The starting design was a nanobody directed at a bacterial peptide methionine sulfoxide reductase, MsrA, and it sat with all three CDR loops against a patch of the enzyme made mostly of helices and loops. All structures and binding outcomes here are computed predictions, and none was measured in an experiment.

Target sequence: MNEEVSVLAGGCFWGLEYLLSELSGVMKTEVGYLSGELENPKYEDVKTGRSGHVESVRARFNVDILSYSELLDYFFSIHDPTTYMRQMNDIGSQYRSVIFYMDDRQRMDALKAVDRAYKNWGKKIVTEIAPFKIFWLAEEYHQKYLIKNPGGYNCHYIRKF

Starting nanobody: QWQLVESGGGLVQAGGSLRLSCTASGFSVQYVPMGWYRQTAGNEREWVAFIYNDGTINYADSVKGRFTISRDNAKNTVYLQMNSLKPEDTAVYYCAAKVVTARGGLISRRYWGQGTPVTVSS

Predicted structure:
Amino acid sequence: MNEEVSVLAGGCFWGLEYLLSELSGVMKTEVGYLSGELENPKYEDVKTGRSGHVESVRARFNVDILSYSELLDYFFSIHDPTTYMRQMNDIGSQYRSVIFYMDDRQRMDALKAVDRAYKNWGKKIVTEIAPFKIFWLAEEYHQKYLIKNPGGYNCHYIRKF
Amino acid sequence: QWQLVESGGGLVQAGGSLRLSCTASGFSVQYVPMGWYRQTAGNEREWVAFIYNDGTINYADSVKGRFTISRDNAKNTVYLQMNSLKPEDTAVYYCAAKVVTARGGLISRRYWGQGTPVTVSS
């Protein structure tokens, strides 16, 4: 099986994980924190907005069904990539839009995906494109939260352009 | 082209068991969240159980411990094993699939089967 891993941030990881997990070709998702310097961060550290960490989703997907470029186009349809340090009503640096690339091909694909997203949104795309370093797995309570709790908080939805 | 076909419904005495099957065509069950809803006359469909792409399973509180959802990727089929049935489980059971695809353009749709009636007598 040909697999690839993505790490994406775009607001509260509950809603982001849920919508990524529904995409055909995505086989596994995990939520976590990265990009800040604090080691072993906990949700209480990250929710302050001062840790430098961002709420993120790591996804494993089958490239025979879903390409990284197609995943990125979906990512740009399920969150607002035009608002600095926020996602809808969630305000703070932990909610910023980021693509964490694993290699040069992912970086190039991310740059192209930003160009396509600009055409759909009609506004500057503020998504950061940054190298992946380390993923800090979030507490088990947060994993697959909206699958476990369908009525839970969710500010993510699929947009049609 | 995309279809869901339920089977396995029928009459059963309280305390009994039934196994429902839902066979999909046009897509692979391993890449699509799938599950079961049920409906009584005059009411909205009630969510029962779902199995997600990664195998994560969720049940409605009213059926936890009694019902088990599973899938067989080789047969492209999802099952609902219903044990310790109660008269309140009487309903038409519908298979559902939430299909979200990005290849060739974004599609997000829910598909339903025709329903299979289940009656639990006292």
């Amino acid at each position: 099986m040909n697999e690839e891993v993505s790490v994406l941030a775009g607001g509260c990881f509950w809603g982001l994980e849920y919508l990524l997990s529904e995409l055909s070709g995505v086989m596994k998702t995990e939520v976590g924190y990265l990009s800040g310097e604090l080691e072993n961060p906990k949700y209480e550290d990250v929710k302050t907005g001062r840790s430098g960490h961002v709420e993120s989703v790591r996804a494993r997907f089958n490239v025979d069904i879903l390409s990284y470029s197609e995943l990125l186009d979906y990512f740009f349809s399920i969150h607002d990539p035009t608002t600095y340090m926020r996602q809808m009503n969630d305000i703070g640096s932990q909610y910023r839009s980021v693509i964490f690339y694993m290699d040069d091909r992912q970086r190039m694909d991310a740059l192209k995906a930003v160009d396509r997203a600009y055409k759909n949104w009609g506004k500057k795309i503020v998504t950061e494109i940054a190298p992946f370093k380390i993923f800090w797995l979030a507490e088990e309570y947060h994993q697959k939260y909206l699958i476990k709790n369908p009525g839970g908080y969710n500010c993510h939805y699929i947009r049609k352009f | 082209q995309w279809q869901l076909v339920e089977s396995g419904g029928g009459l059963v005495q309280a305390g009994g068991s039934l196994r429902l099957s839902c066979t999909a065509s046009g897509f692979s069950v391993q890449y699509v969240p799938m599950g079961w809803y049920r409906q009584t006359a005059g009411n909205e469909r009630e969510w029962v159980a779902f199995i997600y792409n990664d195998g994560t399973i969720n049940y409605a509180d009213s059926v936890k411990g009694r019902f088990t959802i599973s899938r067989d990727n080789a047969k492209n089929t999802v099952y609902l094993q219903m044990n310790s049935l109660k008269p309140e489980d009487t309903a038409v059971y519908y298979c559902a699939a939430k299909v979200v695809t990005a290849r060739g353009g974004l599609i997000s749709r829910r598909y339903w089967g025709q329903g299979t009636p289940v009656t639990v007598s006292s």

Residues are numbered sequentially along each chain, without an antibody numbering scheme. In CDR1, Y31 lay against target S24, G25, M27 and I65 and hydrogen bonded to N62, while P33 rested on target E22. In CDR2, Y52, T56 and N58 gathered around target I147, N53 hydrogen bonded to the target backbone, and D54 formed a salt bridge with target K144.

CDR3 supplied further salt bridges, from K98 to target E22 and from R103 to target E70. Its V100 and L106 both leaned on target Y74, and A102 touched target E70. Each candidate was made from the best design so far, called the baseline, and compared with it.

## Candidate 1: positions 54 and 102

D54->I + A102->M was predicted to stabilize the complex and became the baseline. Isoleucine gave up the salt bridge to target K144 but stayed against that lysine and also reached S21, M27, K28 and I147. Methionine kept alanine's contact with target E70 and extended to D73 and Y74.

Both mutations plausibly buried more nonpolar surface, since even lysine offers a greasy stem below its charge. Because they came together, neither can take the credit alone.

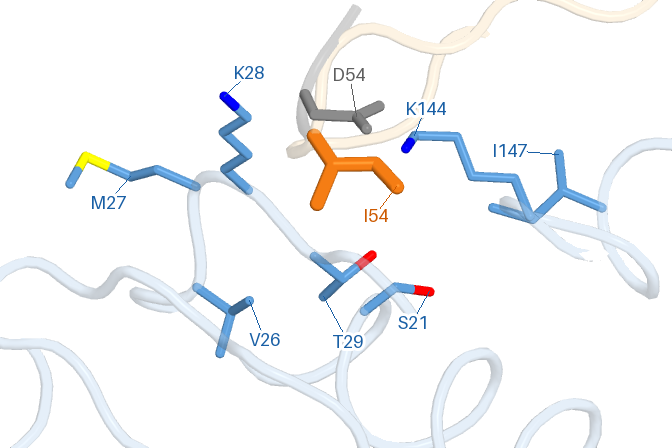
D54->I, with the old side chain in gray, the new one in orange, and target residues including M27, K28, K144 and I147 in blue. Here and below, any dashes link polar atoms that lie close in one sampled model; some don't hold up in repeat predictions, and the text doesn't count them.

## Candidate 2: position 53

N53->P came out about level in the prediction and was not kept. Asparagine had hydrogen bonded to the backbone of target S21 and V26, whereas proline only grazed those residues and M27. Nearby, binder Y52 gained a contact with target Y18. The hydrogen bonds may have been worth little, or their loss may have been offset.

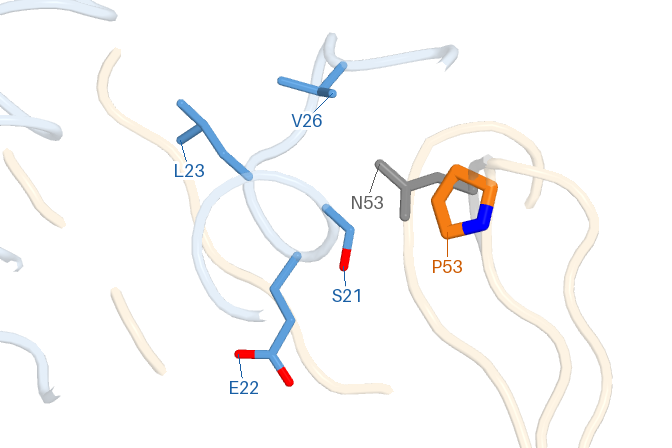
N53->P beside target S21, E22, L23 and V26.

## Candidate 3: positions 52 and 99

With Y52->F + V99->K, predicted stability was essentially unchanged, and so the baseline stayed. Phenylalanine kept the contact with target I147 and added Y18 and E22, but binder Y31 lost touch with target S24 and G25, so gains and losses may have cancelled. Binder position 99 made no consistent contact with the target as either valine or lysine.

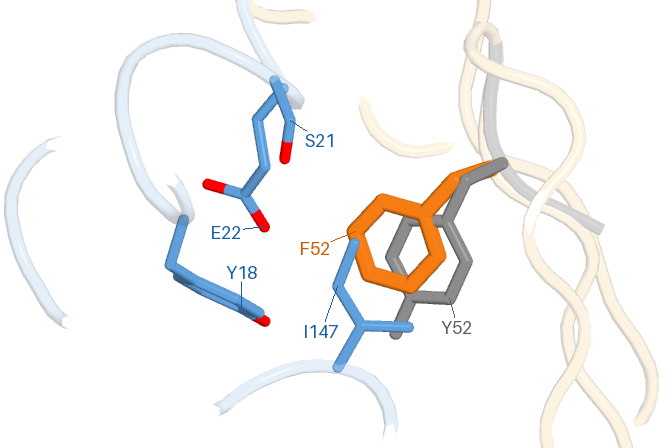
Y52->F among target Y18, S21, E22 and I147.

## Candidate 4: position 100

V100->I made no appreciable difference to the prediction and was set aside. Like valine, isoleucine lay against target E22, L23 and Y74 and preserved the backbone hydrogen bonding to S24. Binder Y31 eased away from target S24, and binder N58 no longer rested on target I147. The extra carbon apparently fitted without finding a new partner.

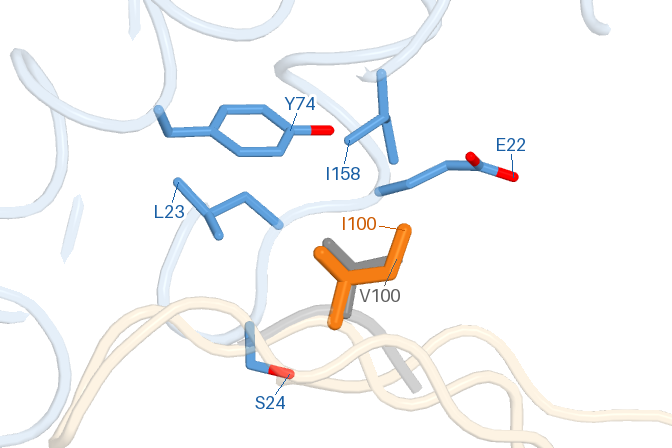
V100->I with target E22, L23, S24 and Y74.

## Candidate 5: positions 58 and 100

N58->K + V100->I came out behind in the prediction and was dropped. Lysine retained asparagine's contacts with target I147 and added a hydrogen bond to the backbone of K148, while binder I100 again mimicked valine. Elsewhere, binder K98 settled against target E22 and binder I54 lost target I147.

V100->I alone had been neutral, which points to the lysine or the combination. An added hydrogen bond did not guarantee a gain.

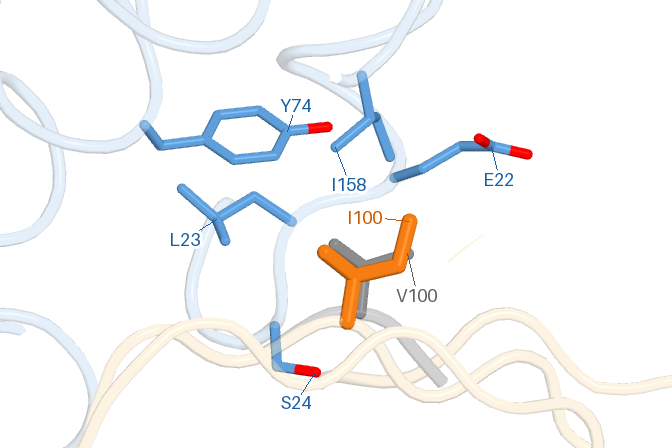
The V100->I mutation of this pair, near target L23, S24, Y74 and I158.

## Candidate 6: positions 53 and 56

The prediction put N53->P + T56->A ahead, and both mutations entered the baseline. Proline again traded hydrogen bonds to the target backbone for glancing contacts, and binder Y52 again met target Y18. Threonine had been touching only target I147, whereas alanine lay against both K144 and I147.

Since N53->P alone had been neutral, the gain probably came from T56->A, by itself or together with the proline. A smaller side chain may have let CDR2 settle closer.

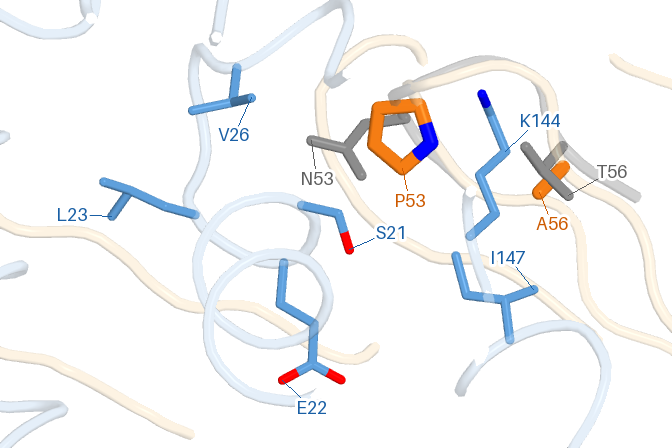
N53->P + T56->A with target S21, V26, K144 and I147.

## Candidate 7: positions 54 and 103

I54->P + R103->K was predicted to destabilize the complex severely and was discarded. Proline held on to target S21 and K28 but lost M27, K144 and I147. Lysine preserved the salt bridge to target E70, yet lacked arginine's contact with target I65 and its hydrogen bond to that residue's backbone. Either loss could explain the result, and conserving the charge did not rescue the pair.

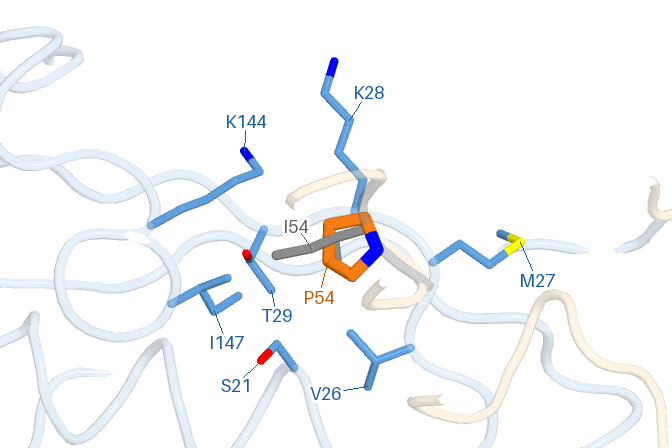
I54->P facing target S21, M27, K28, K144 and I147.

## Candidate 8: position 57

I57->F came out ahead in the prediction and was carried forward. Isoleucine had made no consistent contact with the target, and phenylalanine merely brushed target I147. So light a touch does not readily explain the gain. The ring might have helped support the shape of CDR2, but that is conjecture.

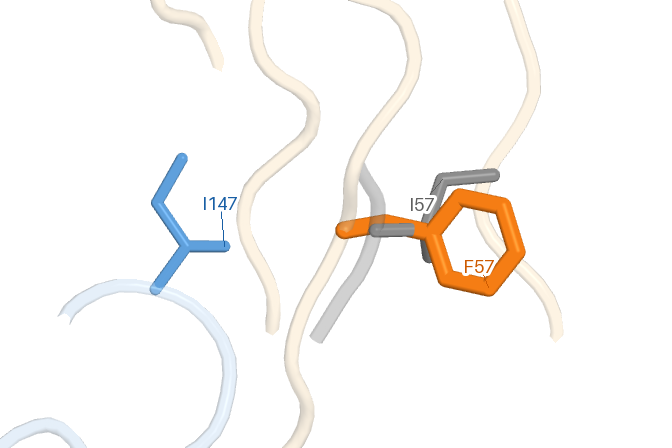
I57->F near target I147.

## Candidate 9: positions 54 and 106

I54->F + L106->R fell far behind in the prediction, leaving the baseline in place. Phenylalanine touched the same target residues as isoleucine. Arginine, however, left leucine's spot on target Y74 and I158 and only skimmed D73 and S77. Binder R103 also lost its hold on target I65, and binder N58 stopped resting on target I147.

Putting a charge at a hydrophobic contact seems the likelier cause, although the bulkier ring may have contributed.

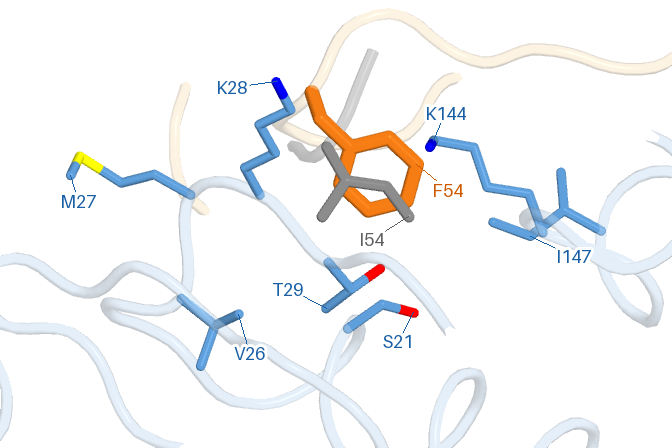
I54->F amid target S21, M27, K28, K144 and I147.

## Candidate 10: positions 57 and 106

F57->L + L106->F was predicted to destabilize the complex and was not adopted. Binder L57 lost the light touch on target I147, and neighboring N58 no longer lay against that residue. Binder F106 met target Y74 and I158, just as leucine had. Removing the previously helpful F57 could account for the setback, though a poorer fit of the new ring cannot be excluded.

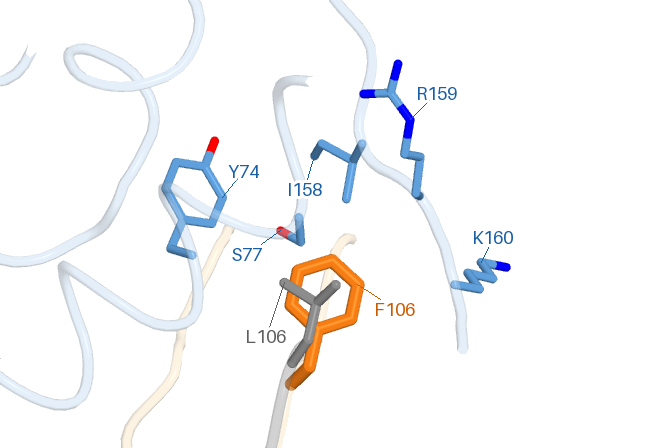
L106->F alongside target Y74, S77 and I158.

## Candidate 11: positions 54 and 102

The prediction placed I54->S + M102->A behind the baseline, which was retained. Serine made a backbone-to-backbone hydrogen bond with target M27 but lost isoleucine's broad contact across the site. Alanine touched only target E70, giving up D73 and Y74, and binder N58 loosened against target I147. Shrinking both side chains probably uncovered the surface that the first candidate had buried.

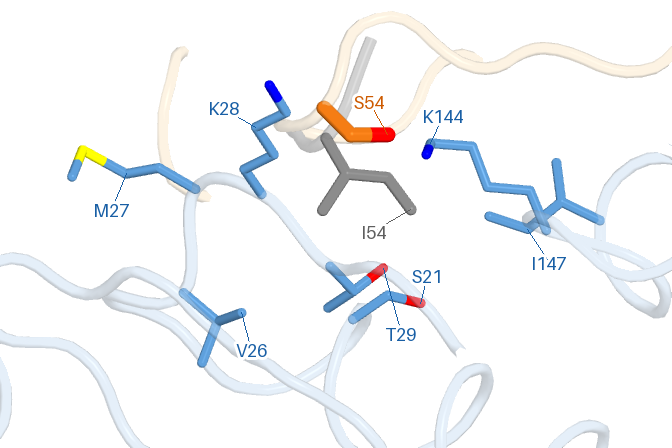
I54->S with target S21, M27, K28, K144 and I147.

## Candidate 12: positions 56 and 103

A large destabilization was predicted for A56->I + R103->W, so neither mutation was kept. Isoleucine added target K148 to alanine's contacts. Tryptophan still hydrogen bonded to the backbone of target I65, but no longer lay against it and could not form the salt bridge to E70. Binder Y31 regained target S24, while binder Y52 lost target Y18 and binder N58 loosened against target I147.

The missing charge, crowding in CDR2, or both may have been responsible.

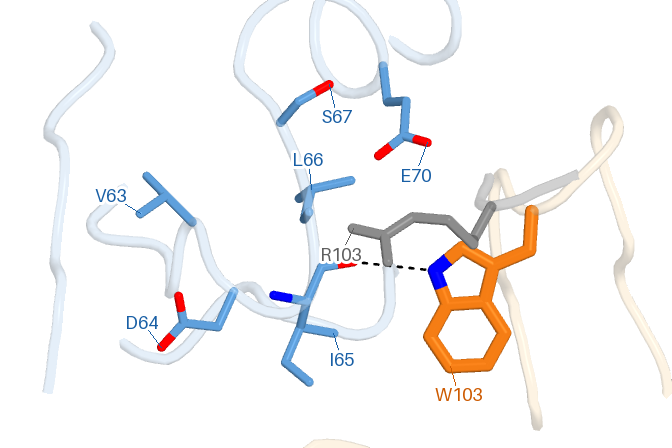
R103->W next to target D64, I65 and E70.

## Candidate 13: positions 52 and 54

Y52->R + I54->L came out far behind in the prediction and went no further. Arginine stayed on target I147 but exchanged tyrosine's ring contact and hydrogen bond with target Y18 for a hydrogen bond to S21. Leucine retained only target M27. Binder Y31 also lost target G25 and its hydrogen bond to N62, and binder A56 lost target K144.

Such scattered losses suggest that the nanobody shifted, though they do not reveal which mutation drove it.

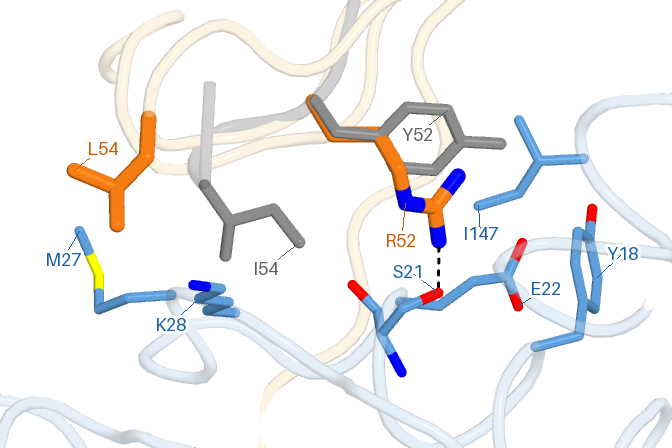
Y52->R + I54->L, with the old binder laid onto the new pose, near target Y18, S21, M27 and I147.

## Candidate 14: position 33

P33->N was predicted to destabilize the complex, so proline stayed. Asparagine hydrogen bonded to target E22 where proline had rested against it, and binder N58 lost its close fit to target I147. The new bond may not have repaid the cost of stripping water from polar groups or of giving up proline's rigidity.

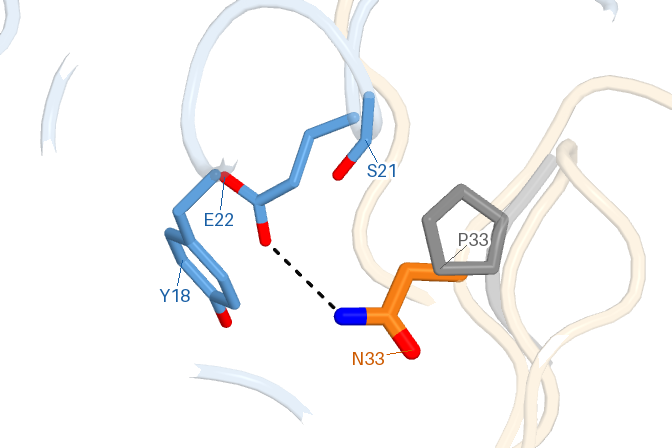
P33->N beside target Y18, S21 and E22.

## Candidate 15: position 58

N58->V finished behind the baseline in the prediction and was rejected. Valine still lay against target I147, but its nonpolar side chain could not hydrogen bond to that residue's backbone. The bond probably mattered. Lysine had kept it in a candidate that also fell behind, however, so asparagine's compact, uncharged form may have mattered too.

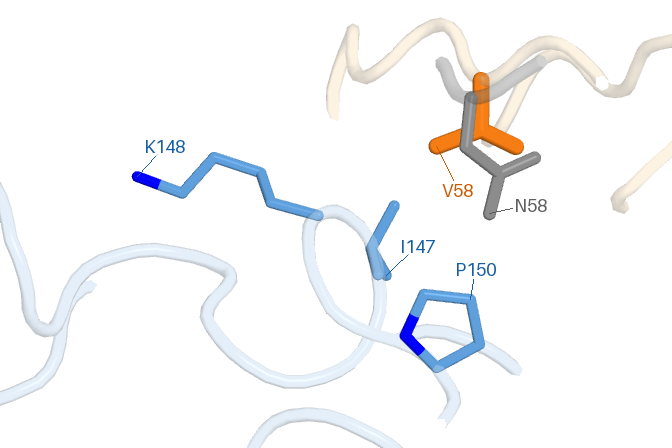
N58->V with target I147, K148 and P150.

## Candidate 16: position 33

For P33->L, the prediction was a less stable complex, and the baseline held. Leucine made only faint contact with target E22, on which proline had rested, while binder I54 gained target V26 and lost I147. With both a polar and a nonpolar replacement falling behind, proline's small, rigid ring seemed to be what suited this spot.

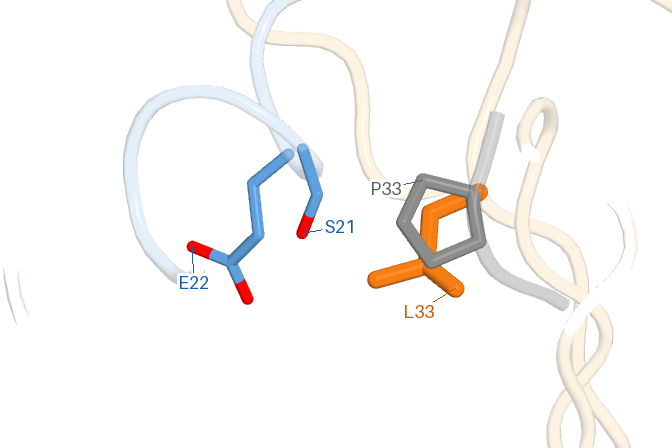
P33->L near target S21 and E22.

## The final design

Candidate 8 was the best overall, carrying N53->P + D54->I + T56->A + I57->F + A102->M. It came out far ahead of the starting design in the prediction, and its interface was modelled with confidence.

Final nanobody: QWQLVESGGGLVQAGGSLRLSCTASGFSVQYVPMGWYRQTAGNEREWVAFIYPIGAFNYADSVKGRFTISRDNAKNTVYLQMNSLKPEDTAVYYCAAKVVTMRGGLISRRYWGQGTPVTVSS

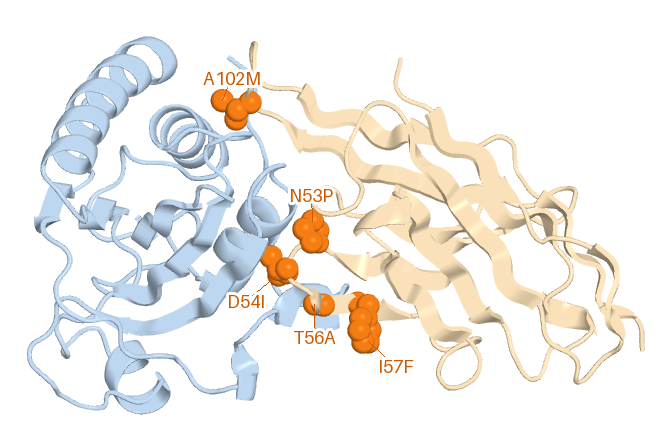
The whole final complex, with the target in pale blue, the binder in pale orange, and side chains that differ from the start as orange spheres.

## What this target wants from a binder

In CDR2, the predictions favored a closely fitted, mostly nonpolar surface around target I147. Binder I54 spanned target M27, K28, K144 and I147, with a small A56 beside it, an aromatic F57, and N58 hydrogen bonding to the target backbone. Binder position 52 accepted tyrosine or phenylalanine near target Y18, and position 53 tolerated proline.

In CDR3, they favored hydrophobic side chains around target Y74: valine or isoleucine at 100, methionine at 102 and leucine at 106. Positive charge sat where it had an acidic partner, with binder K98 on target E22 and binder R103 on target E70, the arginine also reaching target I65. In CDR1, proline was preferred at 33. Binder Y31 and K98 were never mutated, so their importance is inferred from contacts alone.

The predictions argued against replacing binder P33 or N58. They also disfavored every pair that replaced I54 or R103, including those that put arginine at 52 or 106, although the blame within each pair remained uncertain. Overall, they favored well-fitted nonpolar contact over extra hydrogen bonds or bulk for its own sake.